User: The target is glutamine synthetase from Bacteroidales.

Target sequence: MKWETYTKKIQIEARVLGDLCMNHIIPVATEYQSMLLDNLYKMRAVFDKEKADRLSKEDAALIEEIADHISAIKTNVDDMVEARKAANKLEDAREKAVAYHDKVEVYFNVIRYHVDKLELIVDNQMWTLPKYRELLFIS

Starting minibinder: GKRRRFSRFELLLAANILKYLAREYVKKGYSKEEIAELLFDYAIESNPEVFAVAAFALSKTSEYGPIYALAVELFIEADPKFEEIIEEYFQ

The predicted pose of the binder on its target:
């Protein structure tokens, strides 16, 4: 088995995972969070402080949870990029492949965990997946 | 019976890997048939079930739909089970 082939597969997945997180997942989660923040702002404009705080307690907690997952994703993607840079400095093909497998791929699971959490929170209409509904009505 | 074979994120990741690769092969001047074969070769060595579903979804909704449709045909020719896997995921 060629060491360069292993490196290339991990390089492709890491690049796509990072791009997906930074350019699709985080923006979608941020947009949903912005909707929650706008609702919270409107509640504080309509109700007095005590009532607004009571009625918005769950939305405020959700806003905070989204922020924590976004921060974790961004931090782990940044760390994955640094691990890629370090692995790329290795000249030996075997050492580079091992570094990609052991030091870069490890970030895939933790990033996936936080993305999965956001998937449970973010409105399905905003989540960027191919809509499978179109396939259910193919005759 | 009712649990999904893979998460929506796994499908989204697979679809974006296919899109990345397709764009790179188009830049290199490969034909549609060549690109479909290259995508299939990548997918079969990785996680072919999720990539078969991703290719099918992209064939219905993506700019390079015909390329992905050819790749789906390669999956089904390789093993008819892939047609069942696609149908099961979207039921």
């Amino acid at each position: 088995m060629k060491w360069e082939t292993y490196t290339k597969k991990i390089q492709i997945e890491a690049r796509v995972l990072g791009d997906l997180c930074m350019n699709h997942i985080i923006p979608v989660a941020t947009e949903y969070q912005s909707m929650l923040l706008d609702n919270l702002y409107k509640m504080r404009a309509v109700f007095d402080k005590e009532k607004a705080d009571r009625l918005s307690k769950e939305d405020a907690a959700l806003i905070e949870e989204i922020a924590d997952h976004i921060s974790a994703i961004k931090t782990n993607v940044d760390d994955m990029v640094e691990a890629r840079k370090a692995a790329n400095k290795l000249e030996d093909a075997r050492e580079k492949a091992v570094a990609y497998h052991d030091k870069v791929e490890v970030y895939f699971n933790v990033i996936r965990y936080h993305v999965d959490k956001l998937e449970l929170i973010v409105d399905n209409q905003m989540w960027t997946l191919p809509k499978y509904r179109e396939l259910l009505f193919i005759s | 019976g009712k649990r999904r074979r893979f998460s929506r994120f796994e499908l989204l990741l697979a679809a974006n890997i296919l899109k990345y690769l397709a764009r790179e092969y188009v830049k290199k001047g490969y034909s549609k048939e060549e690109i479909a074969e290259l995508l299939f070769d990548y997918a079969i060595e990785s996680n072919p079930e999720v990539f078969a579903v991703a290719a099918f979804a992209l064939s219905k909704t993506s700019e390079y739909g015909p390329i992905y449709a050819l790749a789906v045909e390669l999956f089904i020719e390789a093993d008819p089970k892939f047609e069942e896997i696609i149908e099961e995921y979207f039921q």

All structures and binding outcomes here are computed predictions, not measurements.

The first step is L13→A in the binder's first helix, where the leucine rests against target V16, L17 and L20. What happens?

Expert: The swap is predicted to weaken binding, and no reliable bound arrangement emerges. Alanine is probably too short to cover this hydrophobic patch. The starting design remains the running best.

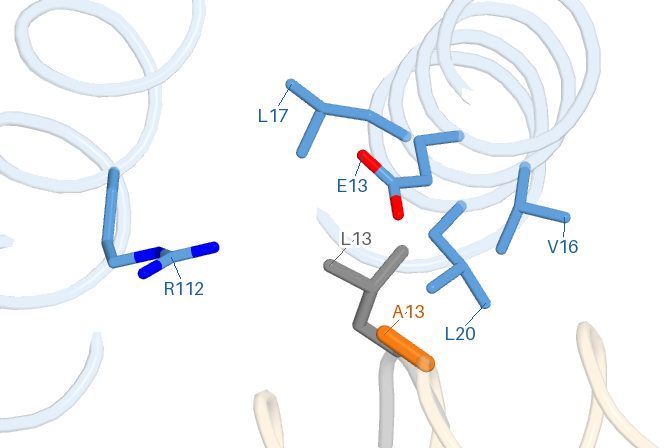
L13→A, with the old side chain gray, the new one orange, and target residues, including V16, L17 and L20, blue. The close-ups each come from a single predicted structure, whose polar contacts are dashed; the discussion ignores those that don't recur across predictions.

User: Binder F9, on the same helix, nestles among target L17, L20, I25, R112 and V115. What about F9→D?

Expert: It is predicted to be severely damaging and is dropped. The binder cannot be placed with confidence, likely because aspartate removes a broad nonpolar surface and brings charge into a mostly greasy pocket.

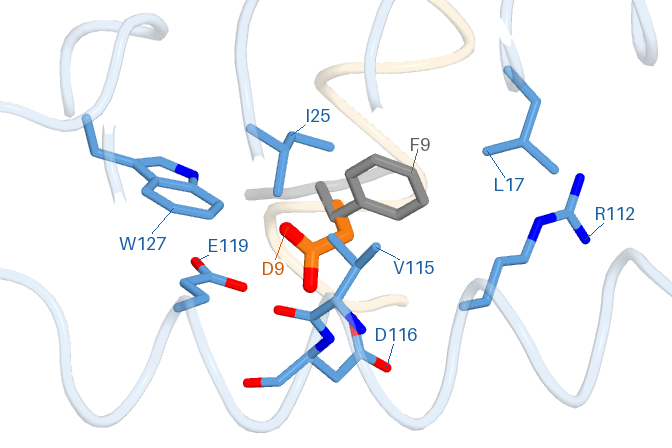
F9→D beside target L17, I25, R112 and V115.

User: Binder I17, further along, touches target E13 and V16. How does I17→G fare?

Expert: Binding is predicted to weaken sharply, so isoleucine stays. No dependable complex results. Glycine offers no side chain to lay against the target, and its flexibility may also loosen the helix.

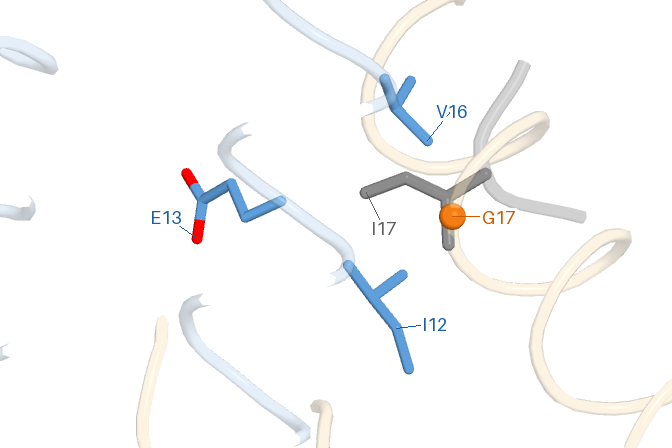
I17→G near target I12, E13 and V16.

User: Next, F9→R comes with F90→Y. Binder F9 fills that pocket, while F90, in the fifth helix, contacts target Y132.

Expert: The pair is predicted to be highly damaging and is discarded, with no trustworthy placement. Burying arginine's charge is a plausible cause, though this step cannot separate the swaps.

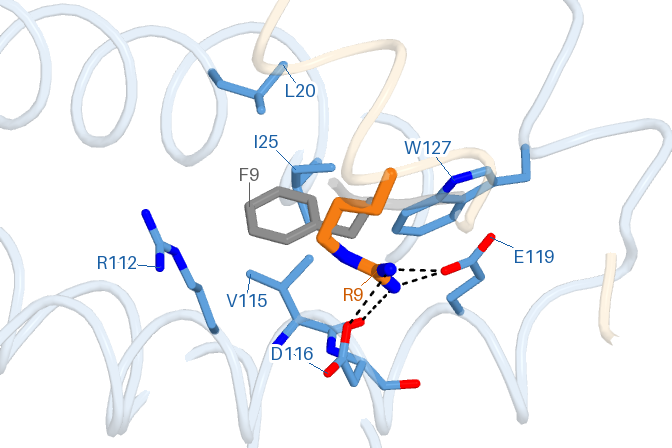
F9→R amid target L20, I25, R112 and V115.

User: What if only the binder's ring against target Y132 changes, through F90→M?

Expert: That is predicted to be tolerated, without displacing the running best. Methionine makes no lasting target contact, while binder L12 picks up target L135. The ring at position 90 seems dispensable.

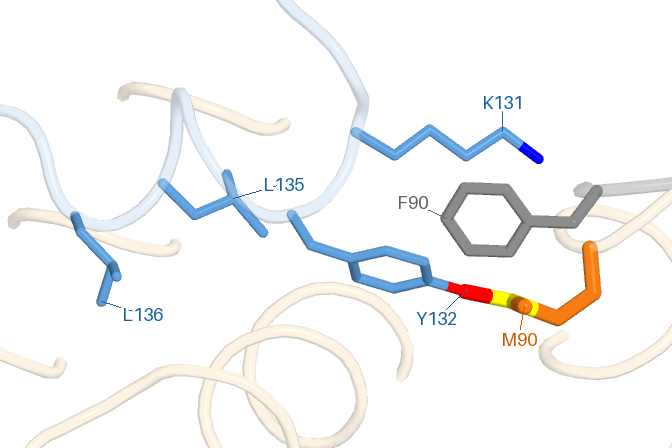
F90→M with target K131, Y132, L135 and L136.

User: Now F9→Q and K60→D. Binder F9 occupies the pocket, and K60, in the third helix, grazes target I138.

Expert: Together they are predicted to weaken binding, and neither is kept. The bound arrangement is uncertain. Glutamine is neutral but polar, so it probably suits the pocket poorly, although K60→D may contribute.

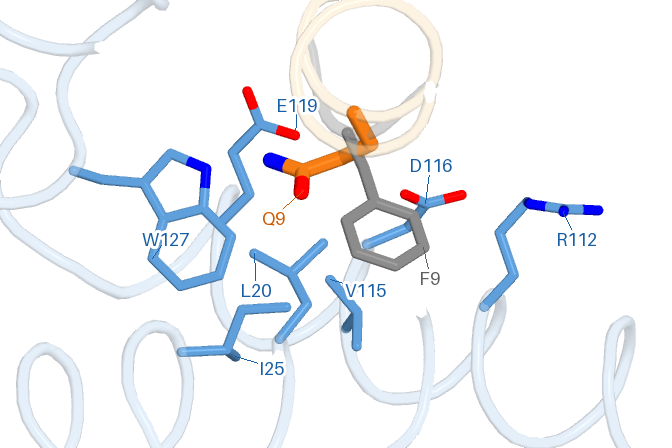
F9→Q among target L20, I25, R112 and V115.

User: Binder F56, also in the third helix, has no consistent target contact. Does F56→I matter?

Expert: Predicted binding is essentially unchanged, and the running best stands. Isoleucine finds no stable partner either, which may explain the indifference, although binder L12 gains target L135.

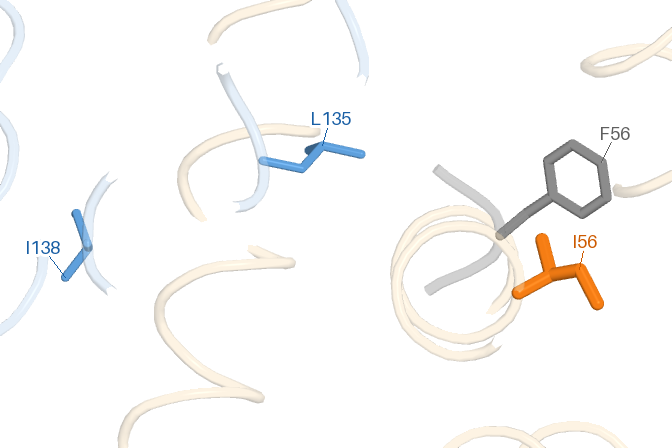
F56→I with target L135 and I138.

User: The next step pairs R4→P with F90→R. Binder R4 lies in a loop without persistent target contact, and F90 leans on target Y132.

Expert: This pair is predicted to be advantageous and becomes the running best. Neither new residue holds onto the target, so the contacts do not explain the gain, and neither swap can take sole credit.

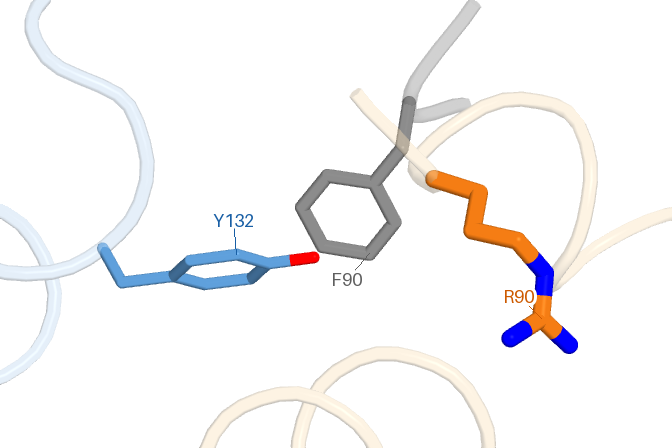
F90→R near target Y132, with the old binder superimposed on the new pose.

User: In the first helix, binder L12 now touches target L20 and L135. What does L12→M do?

Expert: Methionine is predicted to be tolerated but is not adopted. It meets target L20, I25 and E134. Binder K19 gains packing and a hydrogen bond to the backbone of target L135, while binder R8 gains target W127 but loses its salt bridge to target D123. These changes may cancel out.

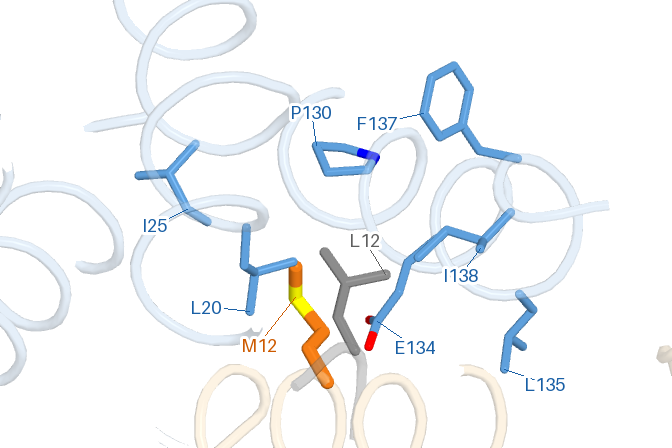
L12→M beside target L20, I25, E134 and L135.

User: And L12→W with S46→E? Binder L12 contacts target L20 and L135, and S46, in the binder's second helix, hydrogen-bonds to target K9.

Expert: The combination is predicted to weaken binding greatly and is rejected. Tryptophan reaches target L20, H24, I25 and L135, and binder S7 gains a hydrogen bond to target D116. The glutamate forms a salt bridge with target K9 but sits near negatively charged target E13. Crowding, repulsion or both could outweigh the added contacts.

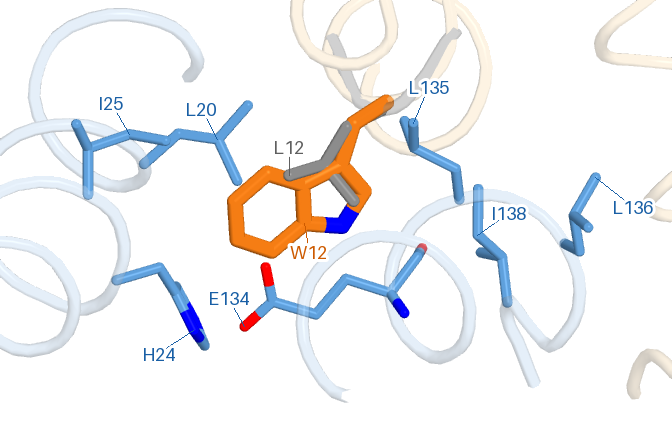
L12→W among target L20, H24, I25 and L135.

User: Binder L21, in the first helix, only brushes target I12. How about L21→F?

Expert: The swap is predicted to strengthen binding and joins the running best. Phenylalanine settles against target I12, probably bridging a gap that leucine leaves. Binder K28 also no longer sits near target K8, which may ease repulsion.

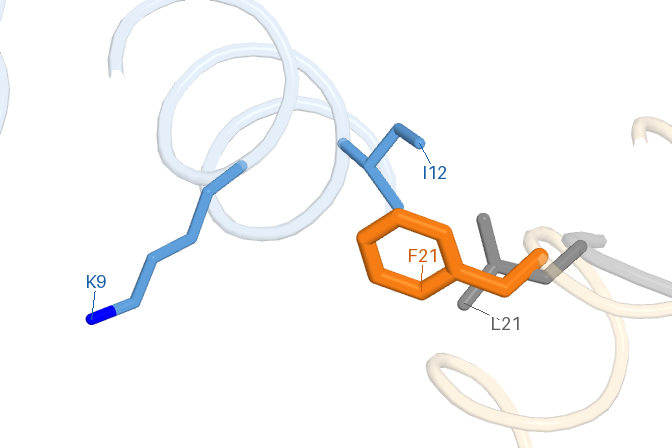
L21→F next to target K9 and I12.

User: Binder Y89, in the fifth helix, lightly touches target Y132 and L136. What follows from Y89→L?

Expert: It is predicted to be damaging, so tyrosine stays. Leucine has no sustained target contact, though binder L12 gains target E134. Such faint contacts do not readily explain the loss.

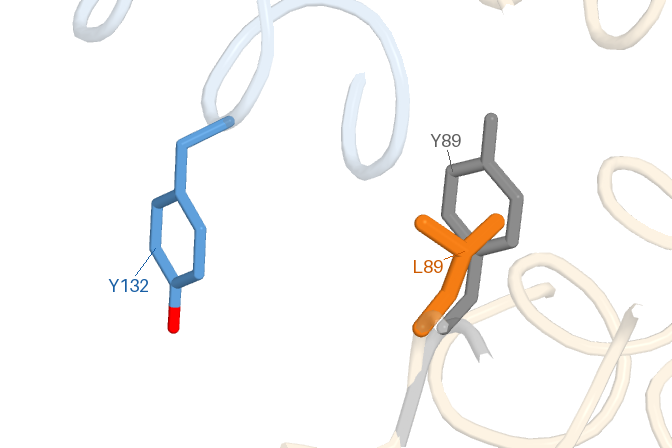
Y89→L near target Y132.

User: Next come F9→V and R90→Y. Binder F9 still contacts target L17, L20, I25, R112 and V115, while binder R90 has no regular partner.

Expert: These swaps are predicted to be very damaging, and both are dropped. Valine touches target V115, E119 and W127, abandoning most of the pocket, and binder E10 loses its salt bridge to target R112. Binder R8 gains target T128 and L129, and binder A15 gains target L135. An underfilled pocket would fit the earlier steps, though valine's effect is not isolated.

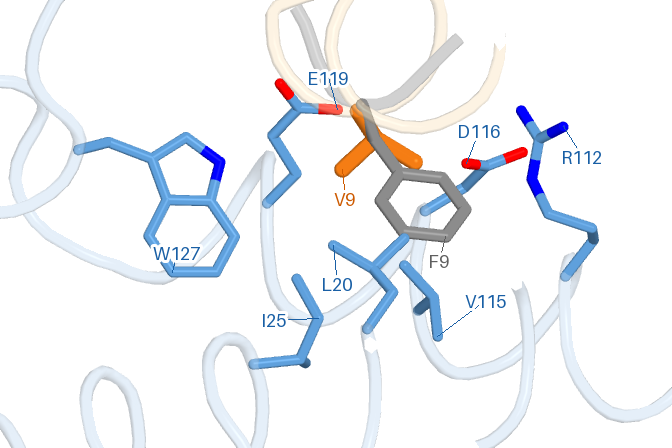
F9→V with target L20, I25, V115, E119 and W127.

User: Binder R8, in the first helix, has a salt bridge and a backbone hydrogen bond with target E119, and lies against target W127. What about R8→Q?

Expert: Glutamine is predicted to be tolerated, leaving the running best as it is. The salt bridge goes, but the other contacts persist and target Y132 is added. The charge therefore appears optional.

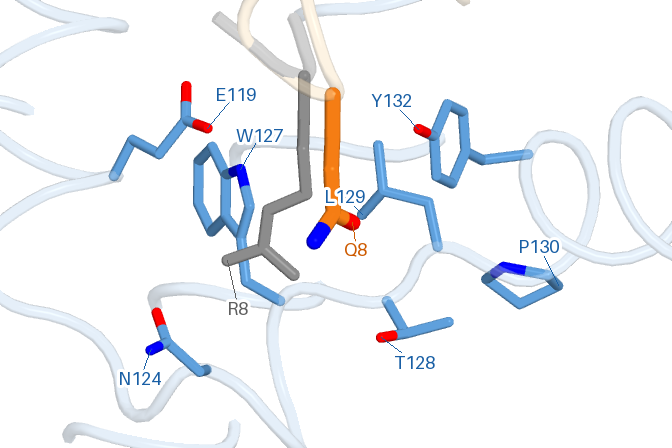
R8→Q beside target E119, W127 and Y132.

User: Binder A36, in the second helix, makes no stable target contact. And A36→G?

Expert: The swap is predicted to be neutral and is not carried forward. Glycine also stays clear of the target, and the helix presumably accommodates it.

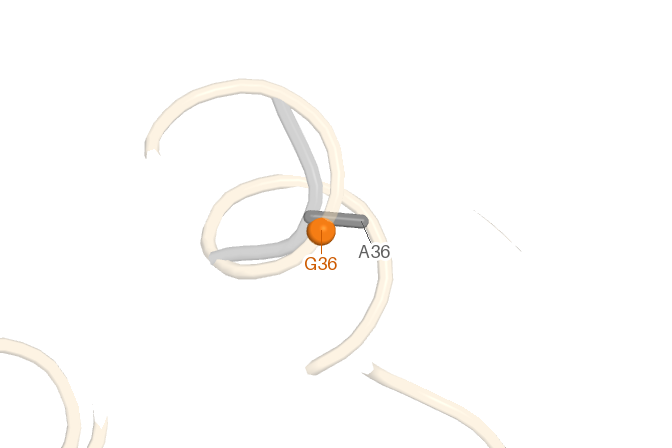
A36→G, with no target residue close enough to draw.

User: Binder I17 still rests on target E13 and V16. How does I17→V compare?

Expert: It is predicted to weaken binding drastically and is discarded. Valine retains only target V16, and the binder shifts: its Y20 loses target V16 while its L12 gains target Y132. Taken with the glycine result, this suggests that isoleucine's full length helps seat the helix.

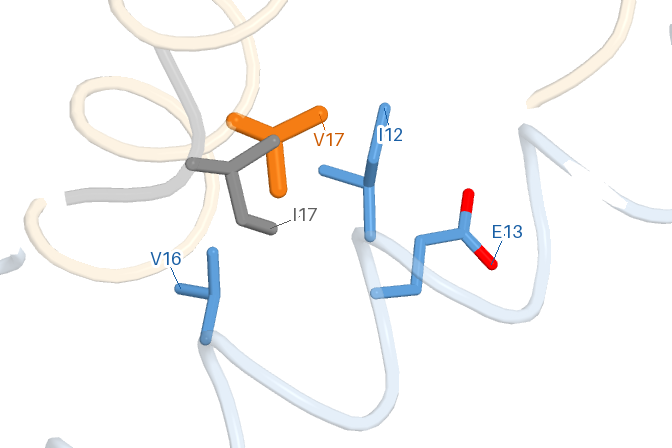
I17→V near target I12, E13 and V16.

User: Binder Y20, in the first helix, lies against target I12 and V16. What does Y20→A do?

Expert: Alanine is predicted to be advantageous and enters the running best. It only skims target I12, R15 and V16, so its contacts do not account for the gain. Removing a bulky ring might let neighbouring binder F21 settle more comfortably.

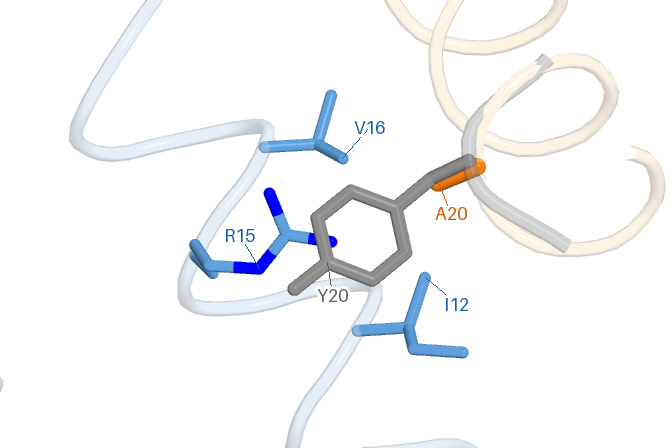
Y20→A with target I12, R15 and V16.

User: Which design is best overall?

Expert: The one carrying R4→P, Y20→A, L21→F and F90→R. It is predicted to bind far more strongly than the start, with a confidently modelled interface.

Final sequence: GKRPRFSRFELLLAANILKAFAREYVKKGYSKEEIAELLFDYAIESNPEVFAVAAFALSKTSEYGPIYALAVELFIEADPKFEEIIEEYRQ

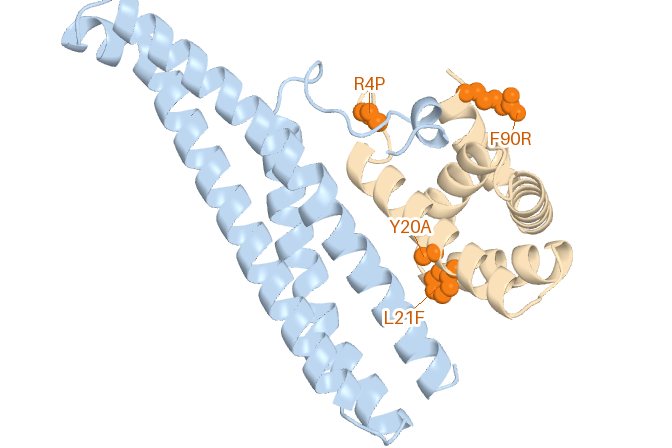
The final complex, with the target pale blue, the binder pale orange and side chains that differ from the start as orange spheres.

User: What does this target want from a binder?

Expert: The predictions favor a helix with a closely fitted hydrophobic face. They prefer phenylalanine at binder position 9, in the pocket of target L17, L20, I25, R112 and V115; leucine at 13, over target V16, L17 and L20; and isoleucine at 17, against target V16. Phenylalanine at 21 extends this face to target K9 and I12, and beside it alanine is preferred to tyrosine at 20. Position 12 accepts leucine or methionine against target L20.

Polar contacts border this face in the final model. Binder R8 makes a backbone hydrogen bond with target E119, which glutamine can also supply. Binder E24 pairs with target K8, and binder Y42 hydrogen-bonds to target E13, though no step tests either. Proline at 4 and arginine at 90 are favored as a pair, and tyrosine over leucine at 89, without clear explanations from the contacts.

The predictions argue against shortening binder positions 13 or 17, putting small, polar or charged residues at 9, and combining tryptophan at 12 with glutamate at 46.